# Changing a nanobody's side chains against a Pseudomonas DUF1330 protein

A helical surface rich in alanine offers a binder little to grip. The site on this target, a DUF1330 domain-containing protein from Pseudomonas, mixed such small side chains with methionine, leucine, phenylalanine and a few polar and acidic groups. The chemical problem was to cover the nonpolar surface without leaving polar atoms cut off from both water and partners.

Target sequence: MGCAYVVGHFSVKDERKWEAYRAQVPATIDAFGGMIVFRGEKVRDLAGGCSEEGVVVIKFPDIEALNNWNASAMYQALIPLRQEASVMTLTAYQE

Starting nanobody: QVQLQESGGGLVQAGGSLRLSCAASGRTFSIYFMGWFRQAPGKEREFVAAIFSIDDFTYDADSVKGRFAISRDNAKNTVYLQMNSLKPEDTAVYYCAAIGITYRGGRGSAKEYWGQGTQVTVSS

Co-folded model of the target and the binder:
């Protein structure tokens, strides 16, 4: 089918751990053919509400690549650091 | 292809130490990650410690924080897991994992390699 996307909404709890996490994540994404296509900070809510302050969008060539990235030993090893560094929701979408 | 060989497991009394080794051979790819996972009987495999190629960043799971340390010898393509102050709950099969990346037309393709595992048994 078409490309797949991860949308992450996050708020940082620990800046040093967040920077460590951010430093390692791009290589895990690249390994599965993905790329970060957007990073942003919330300005305000236009309708409804999202409590988190930041957003990241990651594009993968298909849902299989996204699933393999998420299940990989490489990314799984970073999840404890992600959890110490931030409050984060990750959601997978498909075109 | 790459083969991973674990060694250093065995039986040890609580409070003791062991050092695990994981040697990589077959050098046909760039290794971007090497790490240790463990699986106790009846439980899911869980992360223990890893070393990443970017800045030799290391990270340990909370369950082993302060007791285990991962290190790497790049000349030998080997990672080590120093395990101190061992507890009965550390009893498990310990697996080494590595992620290699190959590039085709500028696009990364990851391959995940696993060793066969080494048994660590900590008696009370």
């Amino acid at each position: 089918m078409g490309c797949a996307y991860v949308v992450g909404h996050f708020s940082v709890k620990d800046e040093r751990k967040w920077e460590a996490y951010r430093a390692q994540v791009p290589a895990t994404i690249d390994a599965f053919g993905g790329m970060i296509v957007f990073r942003g900070e919330k300005v305000r809510d236009l309708a409804g509400g999202c409590s988190e302050e930041g957003v990241v969008v990651i594009k993968f060539p298909d849902i299989e690549a996204l699933n393999n990235w998420n299940a990989s030993a490489m990314y799984q090893a970073l999840i404890p650091l992600r959890q110490e560094a931030s409050v984060m929701t990750l959601t997978a979408y498909q075109e | 292809q790459v083969q991973l060989q674990e060694s250093g497991g065995g039986l040890v009394q609580a409070g003791g130490s062991l050092r695990l080794s994981c040697a990589a051979s077959g050098r046909t790819f760039s290794i971007y990650f090497m790490g240790w996972f463990r699986q106790a009987p009846g439980k899911e495999r869980e992360f223990v410690a890893a070393i990443f190629s970017i800045d030799d960043f290391t990270y340990d799971a909370d369950s082993v924080k302060g007791r285990f340390a991962i290190s790497r010898d790049n000349a030998k393509n080997t990672v080590y897991l120093q395990m101190n102050s061992l507890k009965p709950e550390d009893t498990a099969v310990y697996y080494c994992a590595a992620i290699g990346i190959t590039y085709r037309g500028g696009r990364g393709s990851a391959k995940e390699y696993w060793g066969q595992g080494t048994q660590v048994t900590v008696s009370s």

All structures and binding changes described here were predicted by computation, and none was observed experimentally. Residues are numbered sequentially along each chain, without an antibody numbering scheme.

In the starting model, the nanobody's first binding loop, CDR1, joined framework residues in covering target Ala73, Met74 and Ala77. CDR2 lay against target Gln24 and Leu81, while CDR3 reached target Asp30, Ala31 and Met74. Each mutant was compared with its parent, the best design up to that point, and every change was made in the nanobody.

## Asparagine in place of Phe57, glutamine in place of Glu112

Predicted affinity decreased. In the parent, Phe57 of CDR2 rested against target Ala20, Gln24 and Leu81, and Glu112 of CDR3 hydrogen-bonded to the backbone of target Ala73. Small, polar asparagine may have been a poor substitute for the ring, but the mutant could not be placed reliably, and either change could have contributed.

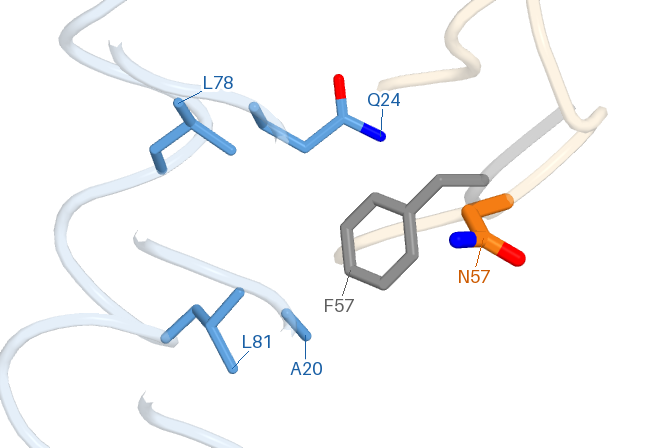
Asparagine in place of Phe57 near target Ala20, Gln24 and Leu81, with the old side chain gray, the new one orange and target residues blue. These views use one predicted model apiece and draw its polar contacts as dashes; the description keeps to bonds found in a majority of the models.

## Tyrosine in place of Phe57, arginine in place of Tyr59

The calculation strongly disfavored this CDR2 pair. Tyr59 had lain against target Pro80 and Leu81, hydrogen-bonding to the latter's backbone and to target Glu84. Arginine could in principle pair with that glutamate, but no dependable binding geometry emerged. Losing the flat ring at 59, or adding a hydroxyl at 57, may have spoiled the fit.

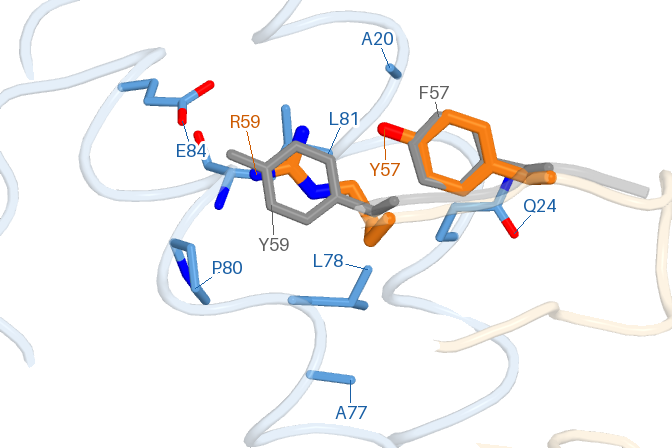
Tyrosine in place of Phe57 and arginine in place of Tyr59, with target Gln24, Pro80, Leu81 and Glu84.

## Leucine in place of Ile54, proline in place of Thr58

The predicted effect was negative. Ile54 had only grazed target Ala23, Gln24 and Ala27, and Thr58 had no consistent partner, so their contacts explained little. Proline restricts the backbone and removes an amide hydrogen, which might have distorted CDR2, although the mutant's position remained uncertain.

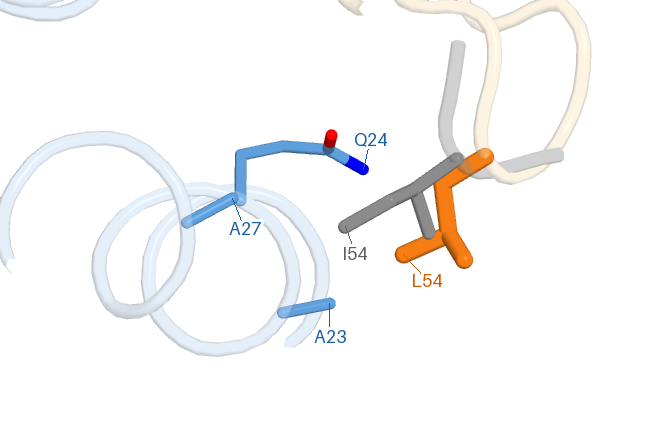
Leucine in place of Ile54, beside target Ala23, Gln24 and Ala27.

## Isoleucine in place of Phe33, leucine in place of Ser109

This mutant was disfavored by the calculation. Phe33 of CDR1 had spanned target Ala73, Met74 and Ala77, whereas Ser109 of CDR3 only brushed target Ala31. Branched isoleucine plausibly covered that helix less well than a broad ring, but the model gave no trustworthy arrangement in which to check.

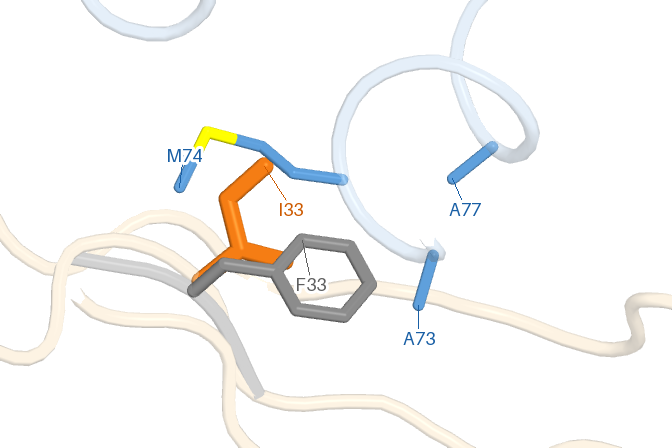
Isoleucine in place of Phe33, overlaid on the parent's pose, with target Ala73, Met74 and Ala77.

## Methionine in place of Ile99

Predicted affinity increased. Isoleucine at this CDR3 position had touched only target Met74, while methionine kept that contact and added target Phe32, Ser72 and Ala73. Its longer, flexible, unbranched chain probably reached surface that isoleucine could not. Met99 was carried forward in the new parent.

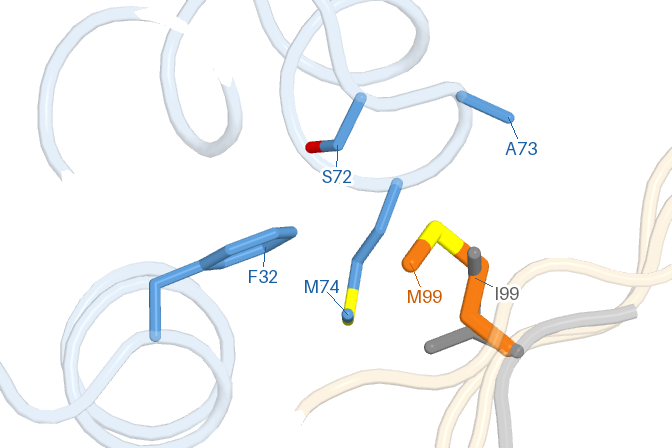
Methionine in place of Ile99, among target Phe32, Ser72, Ala73 and Met74.

## Tyrosine in place of Phe33, phenylalanine in place of Tyr59

Adding one hydroxyl and removing another had a large negative predicted effect. Phenylalanine could not supply Tyr59's hydrogen bond to target Glu84, and Tyr33 brought a polar group to a position facing nonpolar target Ala73, Met74 and Ala77. Either could have mattered, and the mutant's own contacts were unresolved.

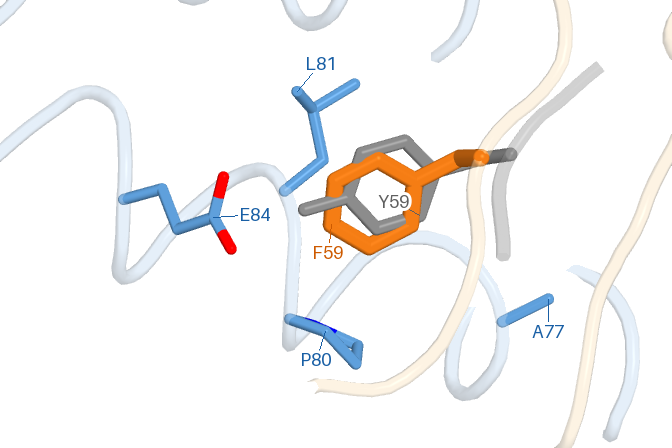
Phenylalanine in place of Tyr59, near target Pro80, Leu81 and Glu84.

## Tyrosine in place of Phe33, valine in place of Met99

Predicted affinity decreased sharply. Tyr33 retained only target Ala77, and the shorter Val99 kept target Ala73 and Met74 but lost target Phe32 and Ser72. The nanobody shifted, gaining contacts through Tyr32 and Tyr59 while losing framework packing through Phe37 and Phe47 and a backbone hydrogen bond to target Ala31. Together, the changes apparently unsettled much more than their immediate neighbors.

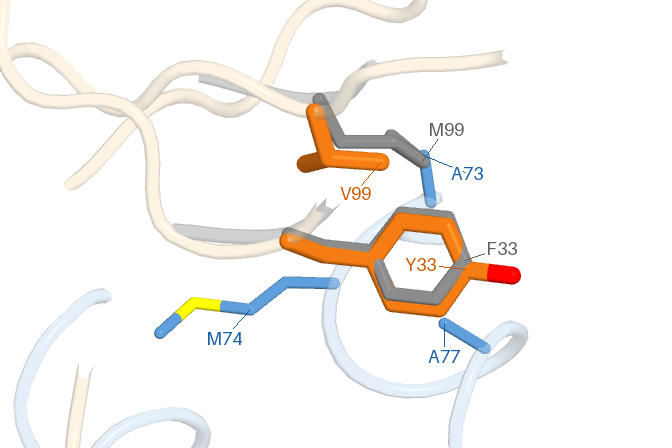
Tyrosine in place of Phe33 and valine in place of Met99, with the parent overlaid on the new pose beside target Ala73, Met74 and Ala77.

## Leucine in place of Phe57

The calculation disfavored this change. Leucine touched target Lys17 instead of the ring's partners, target Ala20, Gln24 and Leu81. The nanobody moved, and despite some new contacts, its Phe33 lost target Ala73 and Met74. Because this change stood alone, it suggested that position 57 needed the ring's size or shape as well as its nonpolar character.

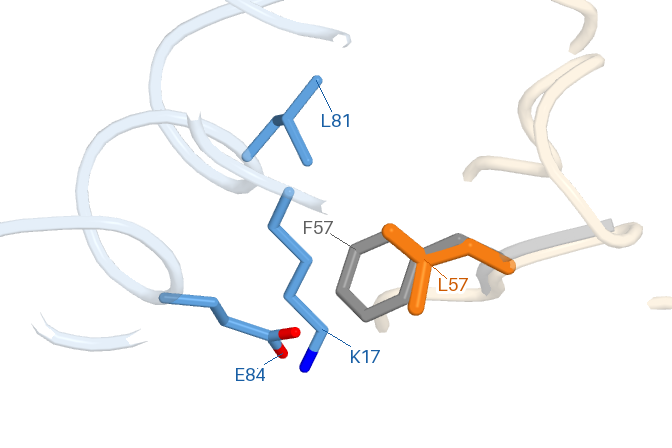
Leucine in place of Phe57, with the parent overlaid on the new pose beside target Lys17, Leu81 and Glu84.

## Tryptophan in place of Phe33, histidine in place of Tyr59

The predicted effect was strongly negative. Tryptophan kept all three of Phe33's partners, and histidine still hydrogen-bonded to target Glu84, though it lost target Leu81. The nanobody nevertheless shifted, separating Phe57 from target Gln24 and Met99 from target Phe32. The bulkier tryptophan may have displaced it, and gains such as a salt bridge from Asp55 to target Arg16 evidently did not compensate.

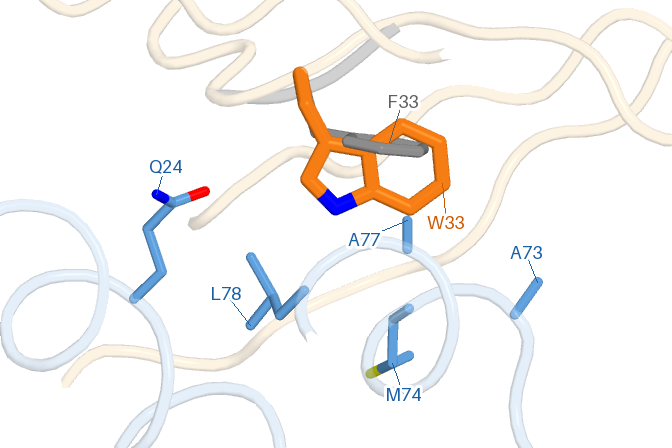
Tryptophan in place of Phe33, with the parent overlaid on the new pose beside target Ala73, Met74 and Ala77.

## Glutamate in place of Gly100, phenylalanine in place of Ser109

The calculation favored this CDR3 pair, and both changes entered the parent. Glu100 had no persistent target contact, while Phe109 formed a backbone-to-backbone hydrogen bond with target Ala31, which serine had merely skimmed. Nanobody Arg107 gained contact with target Pro61, and Met99 lost target Ser72. Since the new bond involved no side chain, the benefit may have come from loop shape, with neither change separately creditable.

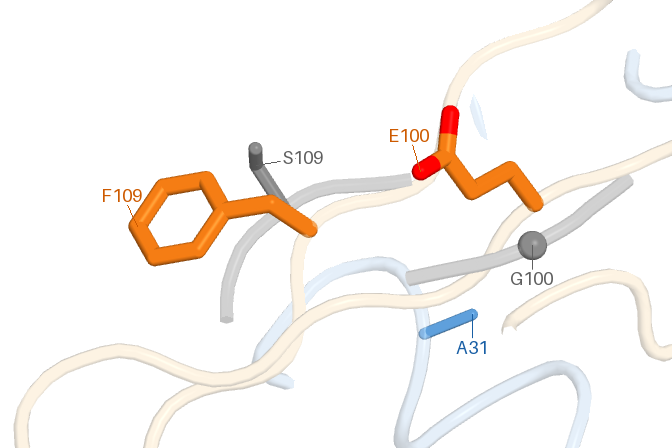
Glutamate in place of Gly100 and phenylalanine in place of Ser109, with target Ala31.

## Glutamate in place of Phe33, phenylalanine in place of Met99

A large decrease in predicted affinity followed. The two parent residues had together covered target Phe32, Ala73, Met74 and Ala77. Burying a carboxylate on such nonpolar surface is usually costly, and a rigid ring might not fit where methionine could bend. Both explanations remained inferences, as the model found no convincing placement.

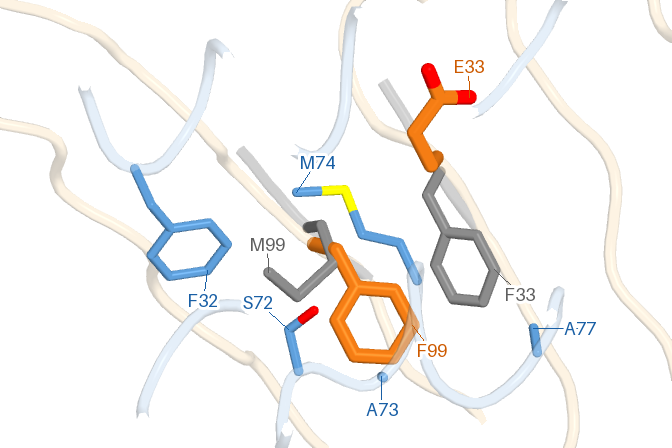
Glutamate in place of Phe33 and phenylalanine in place of Met99, overlaid on the parent's pose near target Phe32, Ala73, Met74 and Ala77.

## Leucine in place of Ile101

This exchange of isomers had a negative predicted effect. Both side chains rested on target Ala31, but Met99 lost target Ala73 and Phe109 lost its backbone hydrogen bond, while framework Phe47 gained target Pro80. Moving the branch point may have nudged CDR3, though the local contacts did not explain the result.

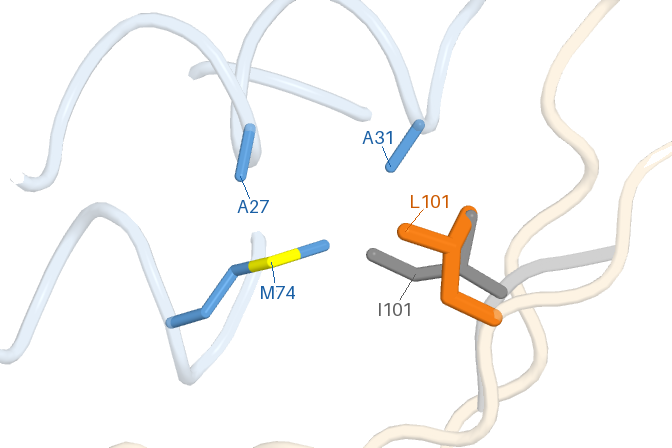
Leucine in place of Ile101, with target Ala27, Ala31 and Met74.

## Glycine in place of Tyr59, isoleucine in place of Gly108

Predicted affinity decreased, and the nanobody adopted a different orientation. Gly59 kept only a faint contact with target Pro80, giving up tyrosine's packing and hydrogen bonds. In CDR3, Gly108 had made backbone hydrogen bonds to target Asp30 and Gly33, whereas isoleucine just grazed target Ala23 and Ala27. Those bonds may have depended on a conformation that glycine adopts easily, although its role was not isolated.

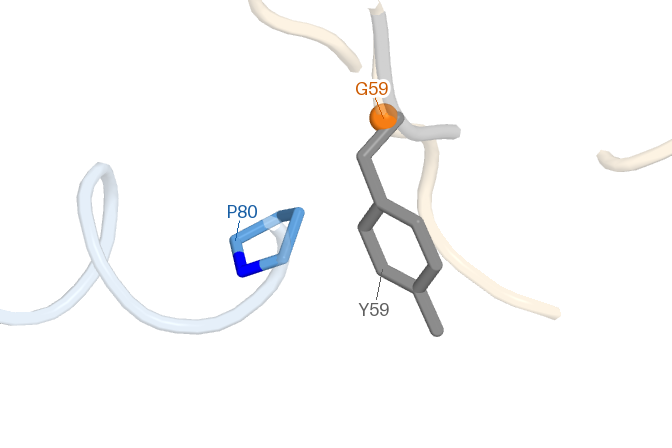
Glycine in place of Tyr59, with the parent overlaid on the new pose beside target Pro80.

## Valine in place of Tyr59, glycine in place of Ala110

The predicted effect was positive, and this mutant became the parent. Valine lacked tyrosine's hydrogen bonds and only lightly touched target Ala77, Leu78 and Leu81. Gly110 of CDR3 kept the backbone bond to target Ala31 but gave up alanine's packing against target Ala31 and Phe32.

Elsewhere, nanobody Phe47 gained target Pro80 and Ile101 gained target Ala27, while Met99, Arg107 and Phe109 each lost an interaction. The contacts alone did not account for the improvement. Smaller side chains perhaps let the surfaces settle together more comfortably.

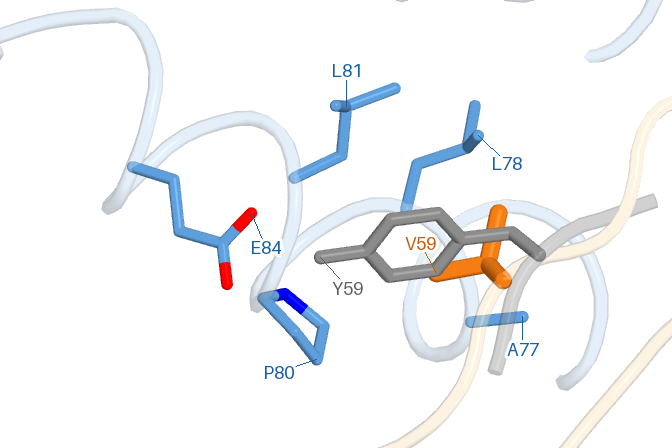
Valine in place of Tyr59, near target Ala77, Leu78, Pro80, Leu81 and Glu84.

## Arginine in place of Tyr103

This change was disfavored by the calculation. Tyr103 of CDR3 had both lain against target Asp30 and hydrogen-bonded to it, and arginine formed a salt bridge instead. Nanobody Gly108 gained a backbone bond to the same aspartate, but Ile54 lost one to target Gln24. The charge pair may not have repaid the lost ring packing and the cost of stripping water from both ions.

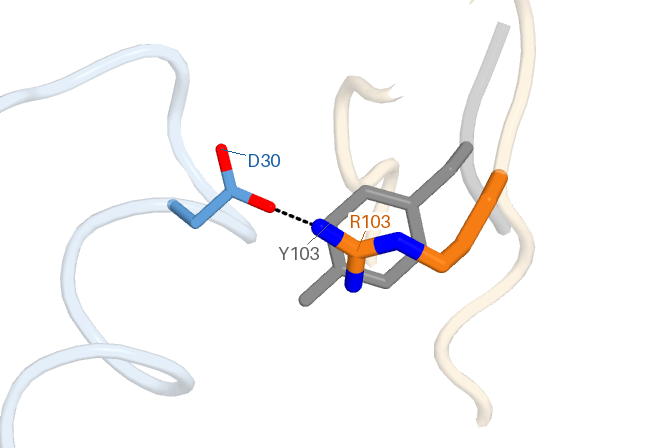
Arginine in place of Tyr103, beside target Asp30.

## Leucine in place of Met99, glutamine in place of Glu112

The pair lowered predicted affinity. Glutamine preserved glutamate's packing and hydrogen bond at target Ala73, while leucine held target Met74 but lost target Phe32. Nanobody Ile101 and Tyr103 also lost packing. The contacts pointed toward leucine's shorter reach, though removing the charge at 112 could also have mattered.

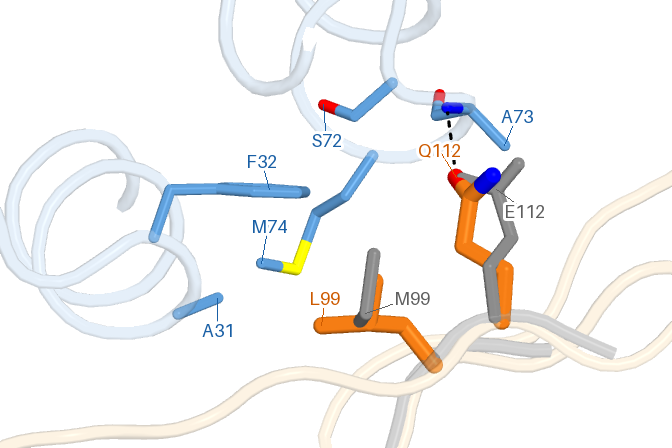
Leucine in place of Met99 and glutamine in place of Glu112, with target Phe32, Ala73 and Met74.

## Isoleucine in place of Met99

Restoring the starting residue greatly decreased predicted affinity. Isoleucine again touched target Met74 without reaching target Phe32. This single reversal, in a parent that had since changed elsewhere, supported the inference that methionine helped by bridging those two side chains. Met99 was retained.

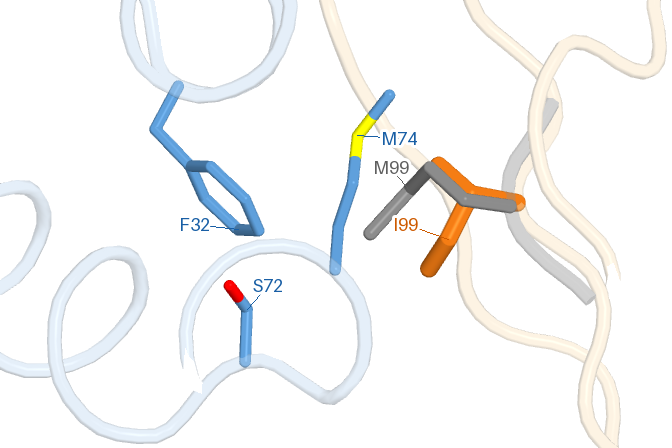
Isoleucine in place of Met99, near target Phe32, Ser72 and Met74.

## The resulting design

The best design overall carried valine in place of Tyr59, methionine in place of Ile99, glutamate in place of Gly100, phenylalanine in place of Ser109 and glycine in place of Ala110. The calculation strongly favored it over the starting nanobody, and its interface was modelled with confidence.

Final nanobody: QVQLQESGGGLVQAGGSLRLSCAASGRTFSIYFMGWFRQAPGKEREFVAAIFSIDDFTVDADSVKGRFAISRDNAKNTVYLQMNSLKPEDTAVYYCAAMEITYRGGRGFGKEYWGQGTQVTVSS

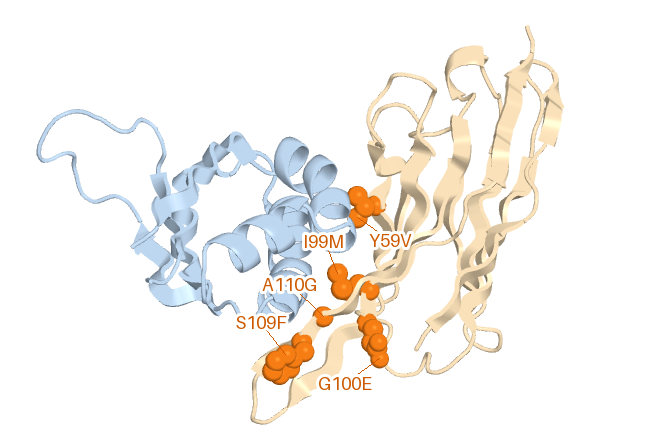
The final complex, with the target pale blue, the nanobody pale orange and side chains that differ from the start as orange spheres.

## What this target wanted from a binder

The predictions favored closely fitted nonpolar cover for the target's helices. The clearest evidence came from single changes: flexible methionine at nanobody position 99 against target Phe32 and Met74, phenylalanine at 57 against target Ala20, Gln24 and Leu81, isoleucine at 101 over target Ala31, and tyrosine at 103 beside target Asp30. Every mutant that replaced nanobody Phe33 was also disfavored, although each carried a second change.

Around these, framework Phe37, Phe47 and Trp114 supplied further aromatic packing, Ile54, Gly110 and Glu112 made hydrogen bonds involving backbone atoms, and Lys65 paired with target Glu84. Nanobody Val59 with Gly110, and Glu100 with Phe109, were supported only as pairs.

The predictions argued against branched side chains at 99, a smaller one at 57 and arginine at 103. More tentatively, they discouraged polarity or extra bulk at 33, proline at 58 and replacing the glycine at 108. Overall, they favored side chains that matched the shape of this surface over those that merely added a charge pair.